# Shaping a minibinder against an ester cyclase

The target, an ester cyclase from unclassified Acidobacteriota: MLDSVTRRRRTILMSAENKAIVRRLYGEVWNGRRLEIVNEIISPSHALHDNNTPGSSIGPEHYKRTVTRFLTGFPDLRFSIEDVVAEEEKLAVSWNFSGTHKGKYMGISATNTKVSVDGITIHHIVNGKIMDSYVSWDALGMMQQLGAVPATGKAKDASAP

The starting binder, 63 residues long: MKLIEEAFKLFKELAKEGKLEELQKAYRKIRREAKRQGADDDAIKEIHFAFQIARAKIIIASQ

Folding the sequences together gives this model.
């Protein structure tokens, strides 16, 4: 039987490796525009679940299309990792997304406004590959900052910087 | 796709009139029709985003 010390060391190493993969996703792919890295760290069967889109998107090519859609709308986008909580094969990432609306995004022509929105993503990582991701983010806050939805209601989003 | 343009126009009109139930019914019908016409994931996401904007407008205006 493996003793408890050996099992705990394996867990710590796996968590550090998984955190490194997640930091590559945000740092090299999103912030560095290196879409080829998606093929290295995203499973061919990867499922992307976003609370602001119906269904799920499967595979690295759909993940790259998601990155490209945001880069088209926000060429200067940047993710900032604010916290990472890891447990075994799951990592929860608290992040901020910022950018300037310089291109068409989801049917909305450029407004030249700066946006900043918060979100959380839970990644499931197995054998060095992200197997699925569950994103929850403040799309309403983005819509309000873009001027697509009025901010004059009392439900102002708390996710603003 | 022509259906997306029609959806944006219809959702905008229903939002102006505050017709939330009609908006939800229109969204479900348009999404079903888009899938029937072979719309890809990007088209479905655009339709959904337009629906979210219209719904948010109605809800905020009703305060």

The site combines a nonpolar patch (Tyr105, Met106, Ile108, Met143, Val149) with a polar edge (Ser57, His62, Arg65, Arg69) and a loop carrying Asn52, Thr53 and Pro54. The binder meets it mainly through helix 3, where swaps lie unless otherwise noted.

All structures and binding changes here are computed predictions, not measurements. Each candidate is built on the reference, the best design so far, and compared with it. Swaps always name binder residues and carry forward only when the candidate becomes the reference.

## Helix 3 along the polar edge

The first candidate pairs D41N with K57A. Binder Asp41 grazes target Ser57 and His62, while binder Lys57 brushes target Ala148 and Pro150. The prediction flags a possible affinity loss. No reliable binding pose emerges, and neither swap can be blamed alone.

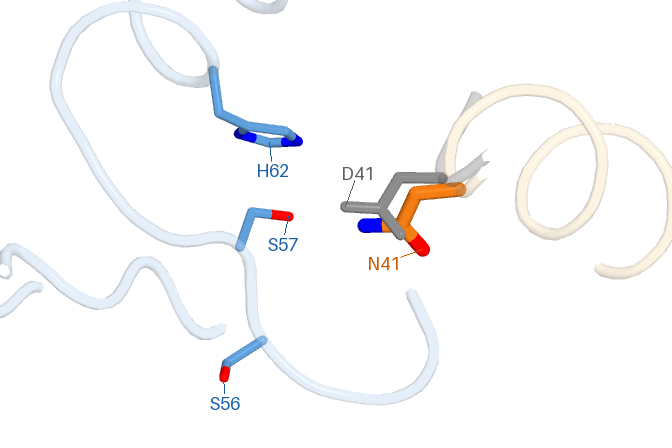
D41N near target Ser57 and His62, with the old side chain gray, the new one orange and target residues blue. Each close-up shows one of several predicted models, with close polar atoms joined by dashes; the description keeps to bonds found in a majority of the models.

Next come K45L and E46I. Binder Lys45 lies against target Thr53 and Met106, hydrogen-bonds to Ser57 and sits near the like-charged Arg69; binder Glu46 also touches Met106. This pair tends to leave modelled binding alone. Leu45 keeps only Thr53, and Ile46 keeps Met106. Relief from charge repulsion may offset the lost contacts.

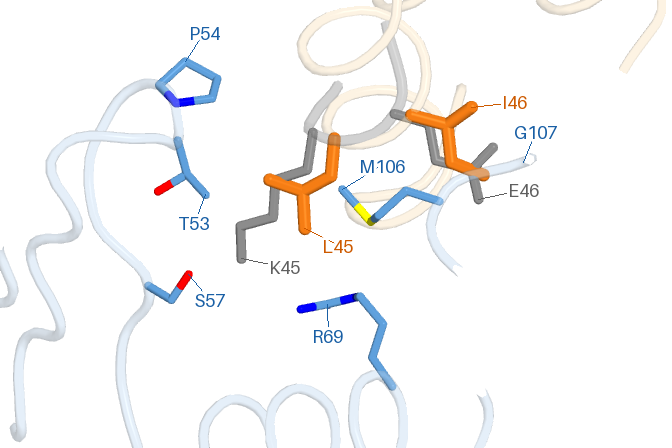
K45L and E46I with target Thr53, Ser57, Arg69 and Met106.

D41A and K45T remove the acid near target His62 and shorten the side chain reaching target Ser57 and Met106. The predicted interface is plausibly less stable. The binder's placement is too uncertain to show why.

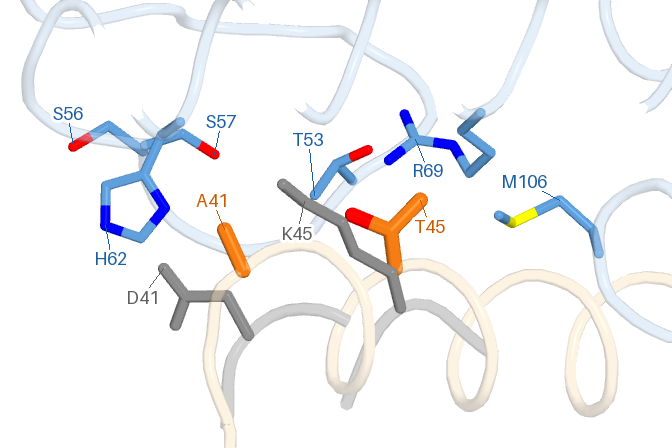
K45T and D41A with target Ser57, His62 and Met106.

D41L and K45R replace the same residues, putting a nonpolar group by target His62 and keeping a positive charge by target Arg69. The computed flag is a possible affinity loss. Without a dependable pose, the cause stays open.

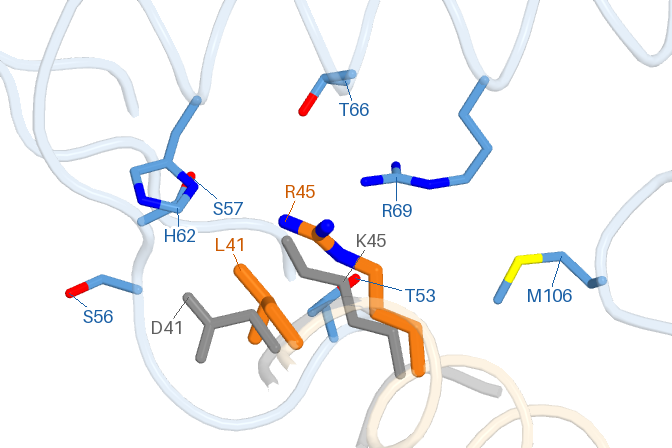
K45R and D41L with target Ser57, His62 and Arg69.

Consider K45E with E46H, replacing neighbors that both rest on target Met106. Together they tend to worsen predicted binding. An acid near target Arg69 sounds attractive, but no trustworthy pose shows whether they meet.

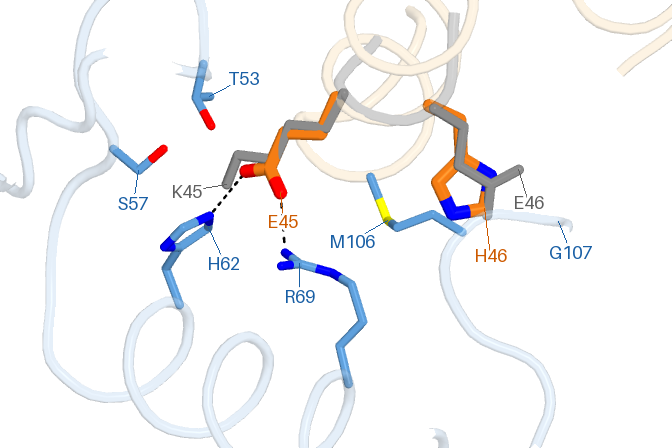
K45E and E46H with target Arg69, Met106 and Gly107.

## Around the target's Met106 loop

F8M changes a helix 1 ring that skims target Gly107, and F49M changes the ring nestled among target Tyr105, Met106, Ile108 and Met143. The modelled interface after both swaps is plausibly less stable, with no settled pose. Flexible methionine may fill the patch poorly, though F8M could contribute.

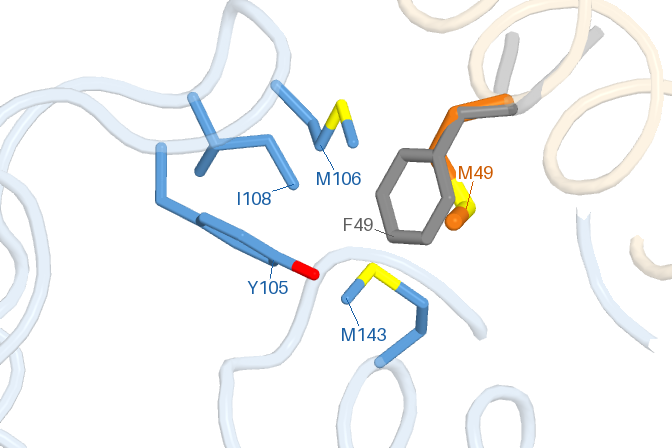
F49M with target Tyr105, Met106, Ile108 and Met143.

A50Q lengthens binder Ala50, which has no consistent partner on the target. The prediction flags a possible affinity gain, and this candidate becomes the reference. Gln50 hydrogen-bonds to the target's Met106 backbone. Binder Glu46 now touches target Gly107 and bonds to its backbone, while binder Ile53 reaches target Ile108. The new amide probably helps hold this loop against the helix.

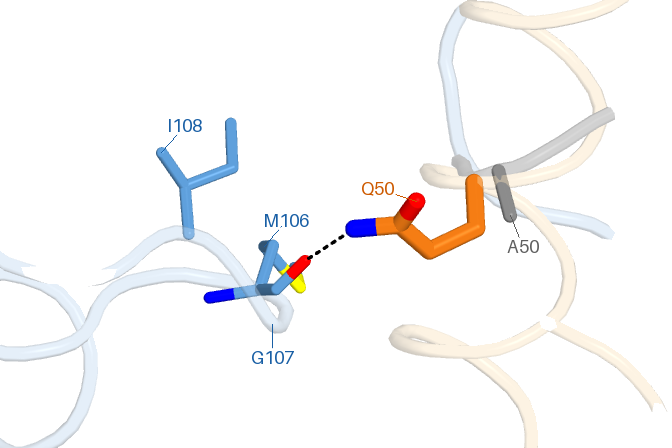
A50Q with target Met106, Gly107 and Ile108.

Consider I44F with E46Y. Binder Ile44 lightly touches target Pro54, and binder Glu46 engages target Met106 and Gly107. Predicted binding is far worse, and the pose is unresolved. The rings may crowd the interface or cost the Gly107 hydrogen bond.

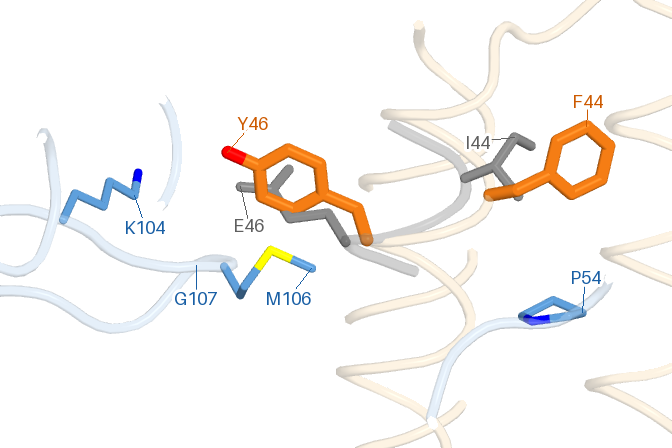
E46Y and I44F with target Pro54, Met106 and Gly107.

## The ends and middle of helix 3

K45I and A61V replace the lysine contacting target Thr53, Ser57, Arg69 and Met106, and an alanine grazing target Ala155. The prediction flags a possible affinity loss. Ile45 keeps the packing but lacks the Ser57 hydrogen bond, Val61 meets target Ala158, and binder Glu46 stops packing against target Gly107. Either loss might matter.

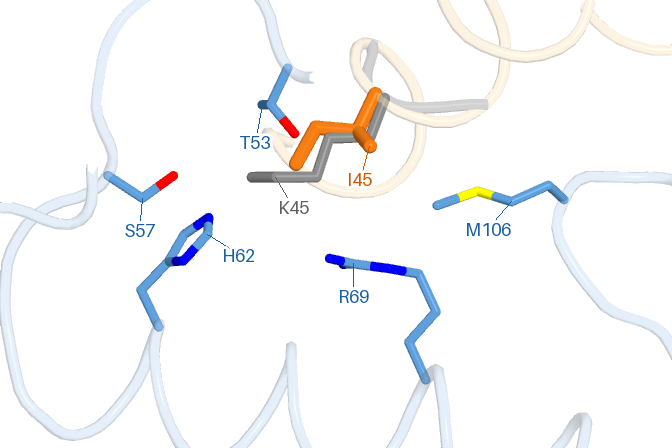
K45I with target Thr53, Ser57, Arg69 and Met106.

Consider D41N alone, where binder Asp41 now rests against target His62. It tends to worsen modelled binding. Asn41 keeps that contact, although binder Lys45 loses target Met106. Because the swap nearly preserves shape, negative charge probably matters beside this arginine-bearing edge.

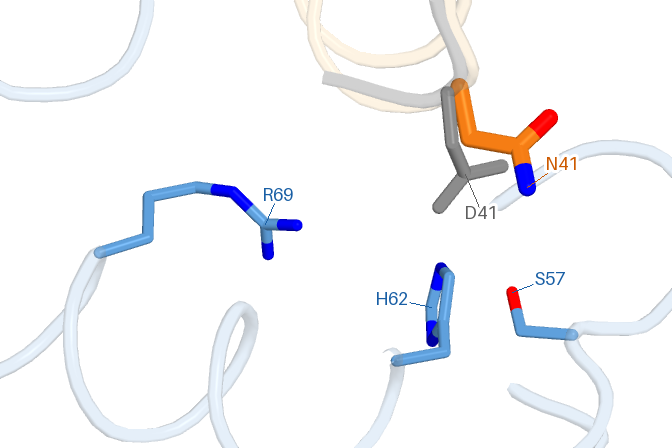
D41N with target Ser57, His62 and Arg69.

F49L shrinks the side chain lying against target Tyr105, Met106 and Met143. The predicted interface is plausibly far less stable, and no convincing pose remains. Leucine is also hydrophobic, so the ring's size and flat shape likely count.

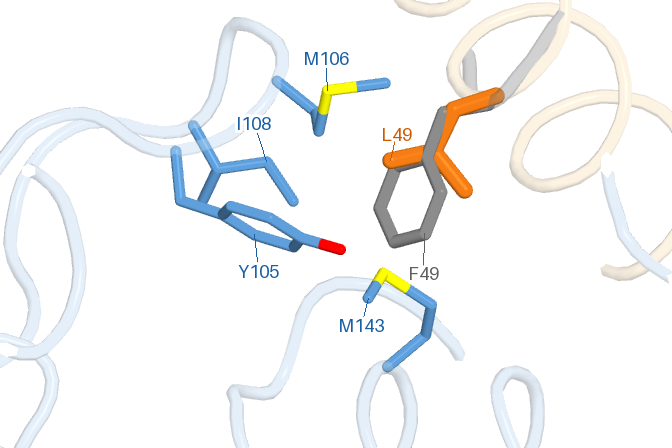
F49L with target Tyr105, Met106, Ile108 and Met143.

K57Y replaces a lysine that brushes the target's tail at Ala148, Pro150, Ala158, Ala160 and Pro161. The modelled interface is plausibly as stable as before. Tyr57 leans on Pro150. Binder His48 gains target Thr53 but loses its hydrogen bond to the Asn52 backbone, and binder Lys45 loses target Met106. These changes may cancel out.

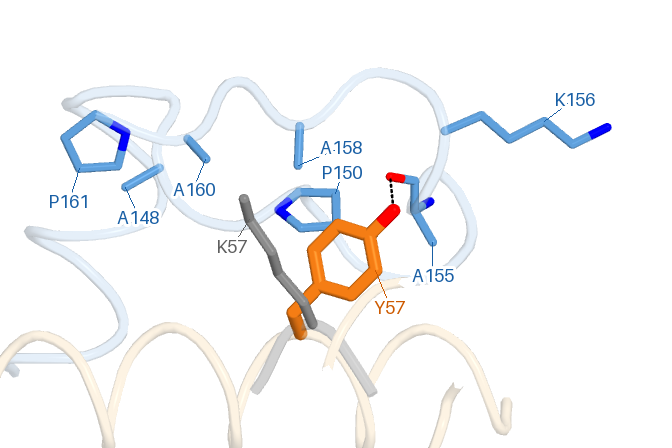
K57Y with target Ala148, Pro150 and Ala158.

## The target's Asn52 loop and Met143

K45Y comes with Q52M. Binder Lys45 contacts target Thr53, Ser57, Arg69 and Met106; binder Gln52 hydrogen-bonds to target Asn52 and touches Met143. The computed flag is a possible affinity gain, and both swaps enter the reference.

Tyr45 spreads across target Thr53, Pro54, Arg69 and Met106, while Met52 lies against target Asn52 and Met143. Binder His48 trades its bond to the target's Asn52 backbone for contact with Thr53, and binder Asp41 loses its packing against target His62. Broader packing and less charge repulsion could explain the gain, but the swaps' contributions cannot be separated.

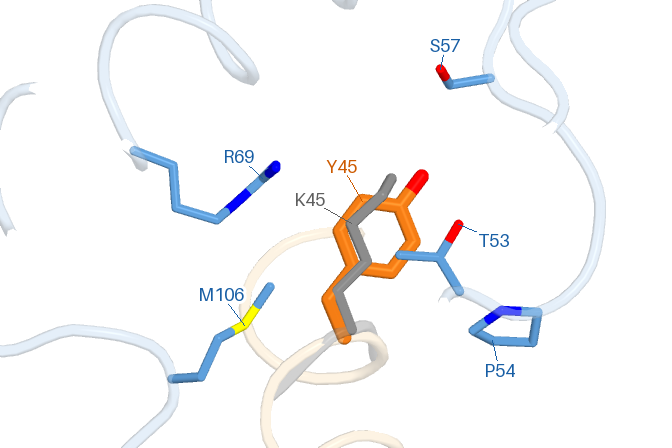
K45Y with target Thr53, Pro54, Arg69 and Met106.

Consider M52R, which puts a charge where methionine touches target Asn52 and Met143. It tends to worsen predicted binding greatly. Arg52 hydrogen-bonds to Asn52 but leaves Met143. Binder Lys16 also loses target Ser159, and binder Lys57 loses its bond to the target's Ala160 backbone. A bulky charged group probably fits poorly beside the nonpolar patch.

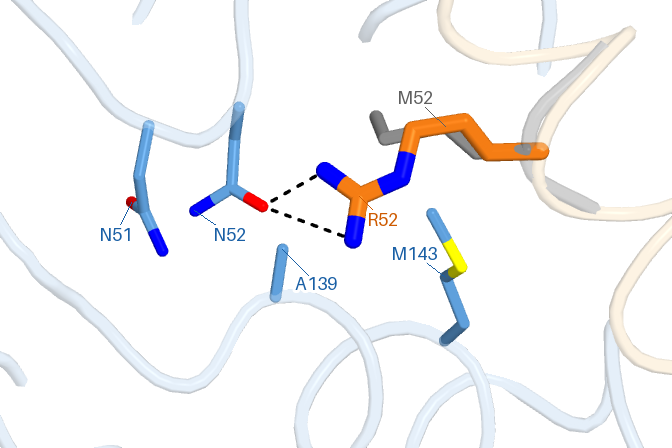
M52R with target Asn52, Ala139 and Met143.

## The nonpolar patch and its flanks

D41E and A56F enlarge an aspartate hydrogen-bonded to target His62 and an alanine touching target Val149. The predicted interface is plausibly more stable, so both carry forward. Glu41 hydrogen-bonds to target Ser57 and His62 and forms a salt bridge with Arg69. Phe56 covers target Leu140, Met143 and Val149, and binder Tyr45 gains a bond to target Ser57. The acid's longer reach, the extra nonpolar burial, or both may be responsible.

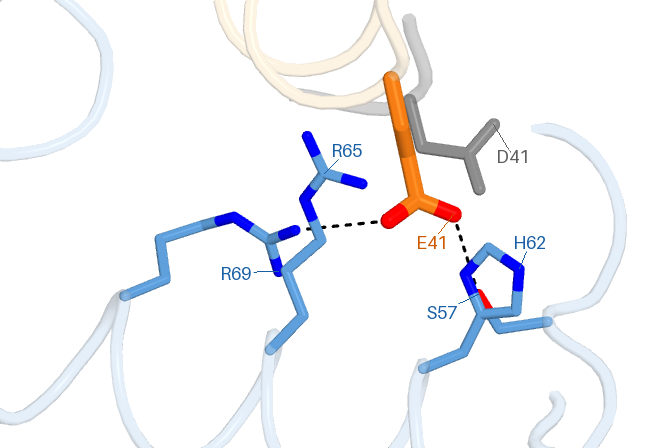
D41E with target Ser57, His62, Arg65 and Arg69.

F49V substitutes a small branched side chain for the ring among target Tyr105, Met106, Ile108 and Met143. The prediction flags a possible large affinity loss, and the binder cannot be placed reliably. As with leucine, the patch is probably left underfilled.

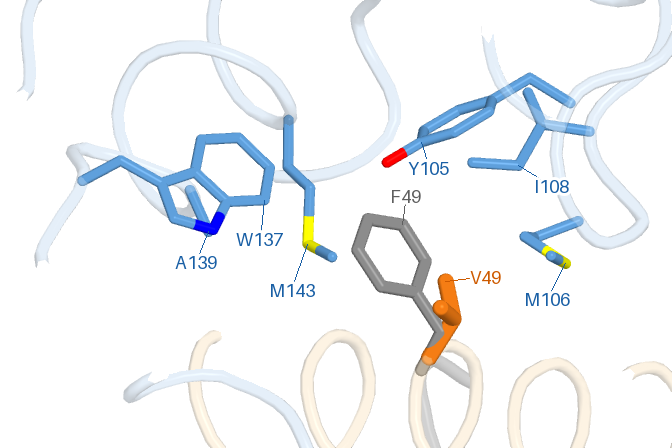
F49V with target Tyr105, Met106, Ile108 and Met143.

Consider F8K with R55E. Binder Phe8, on helix 1, skims target Gly107, while binder Arg55 makes no lasting target contact. The pair tends to improve modelled binding and joins the reference. Lys8 hydrogen-bonds to the Gly107 backbone, which may secure the loop. Glu55 still has no regular target partner, but an indirect contribution is possible.

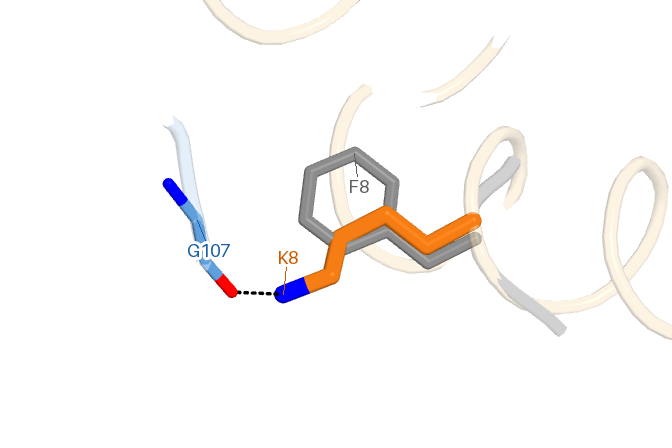
F8K beside target Gly107.

## The whole interface

The best design carries F8K, D41E, K45Y, A50Q, Q52M, R55E and A56F. It has a confidently modelled interface and is predicted to bind far better than the start.

Its sequence: MKLIEEAKKLFKELAKEGKLEELQKAYRKIRREAKRQGADEDAIYEIHFQFMIAEFKIIIASQ

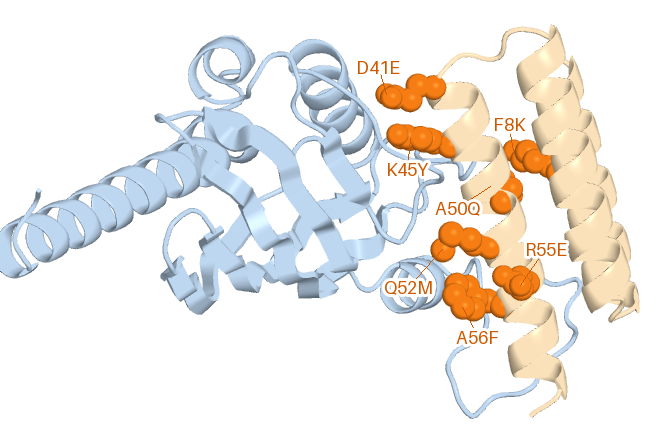
The final complex, with the target pale blue, the binder pale orange and side chains that differ from the start as orange spheres.

The predictions favor a nonpolar center on helix 3. Binder Phe49 has the clearest support, with Met52, Ile53 and Phe56 joining it around target Met143. Binder Tyr45 and His48 cover target Thr53 and Pro54.

At the polar edge they favor acids, with binder Asp40, Glu41 and Asp42 facing the target's Arg65 and Arg69. Along the target's Met106 and Gly107 backbone, they favor hydrogen-bond donors such as binder Gln50 and Lys8. Of the retained swaps, only A50Q is tested alone; the others are supported as pairs.

The predictions argue against smaller aliphatic residues at binder position 49, a neutral residue at 41, arginine at 52, and aromatic rings at 44 and 46 together.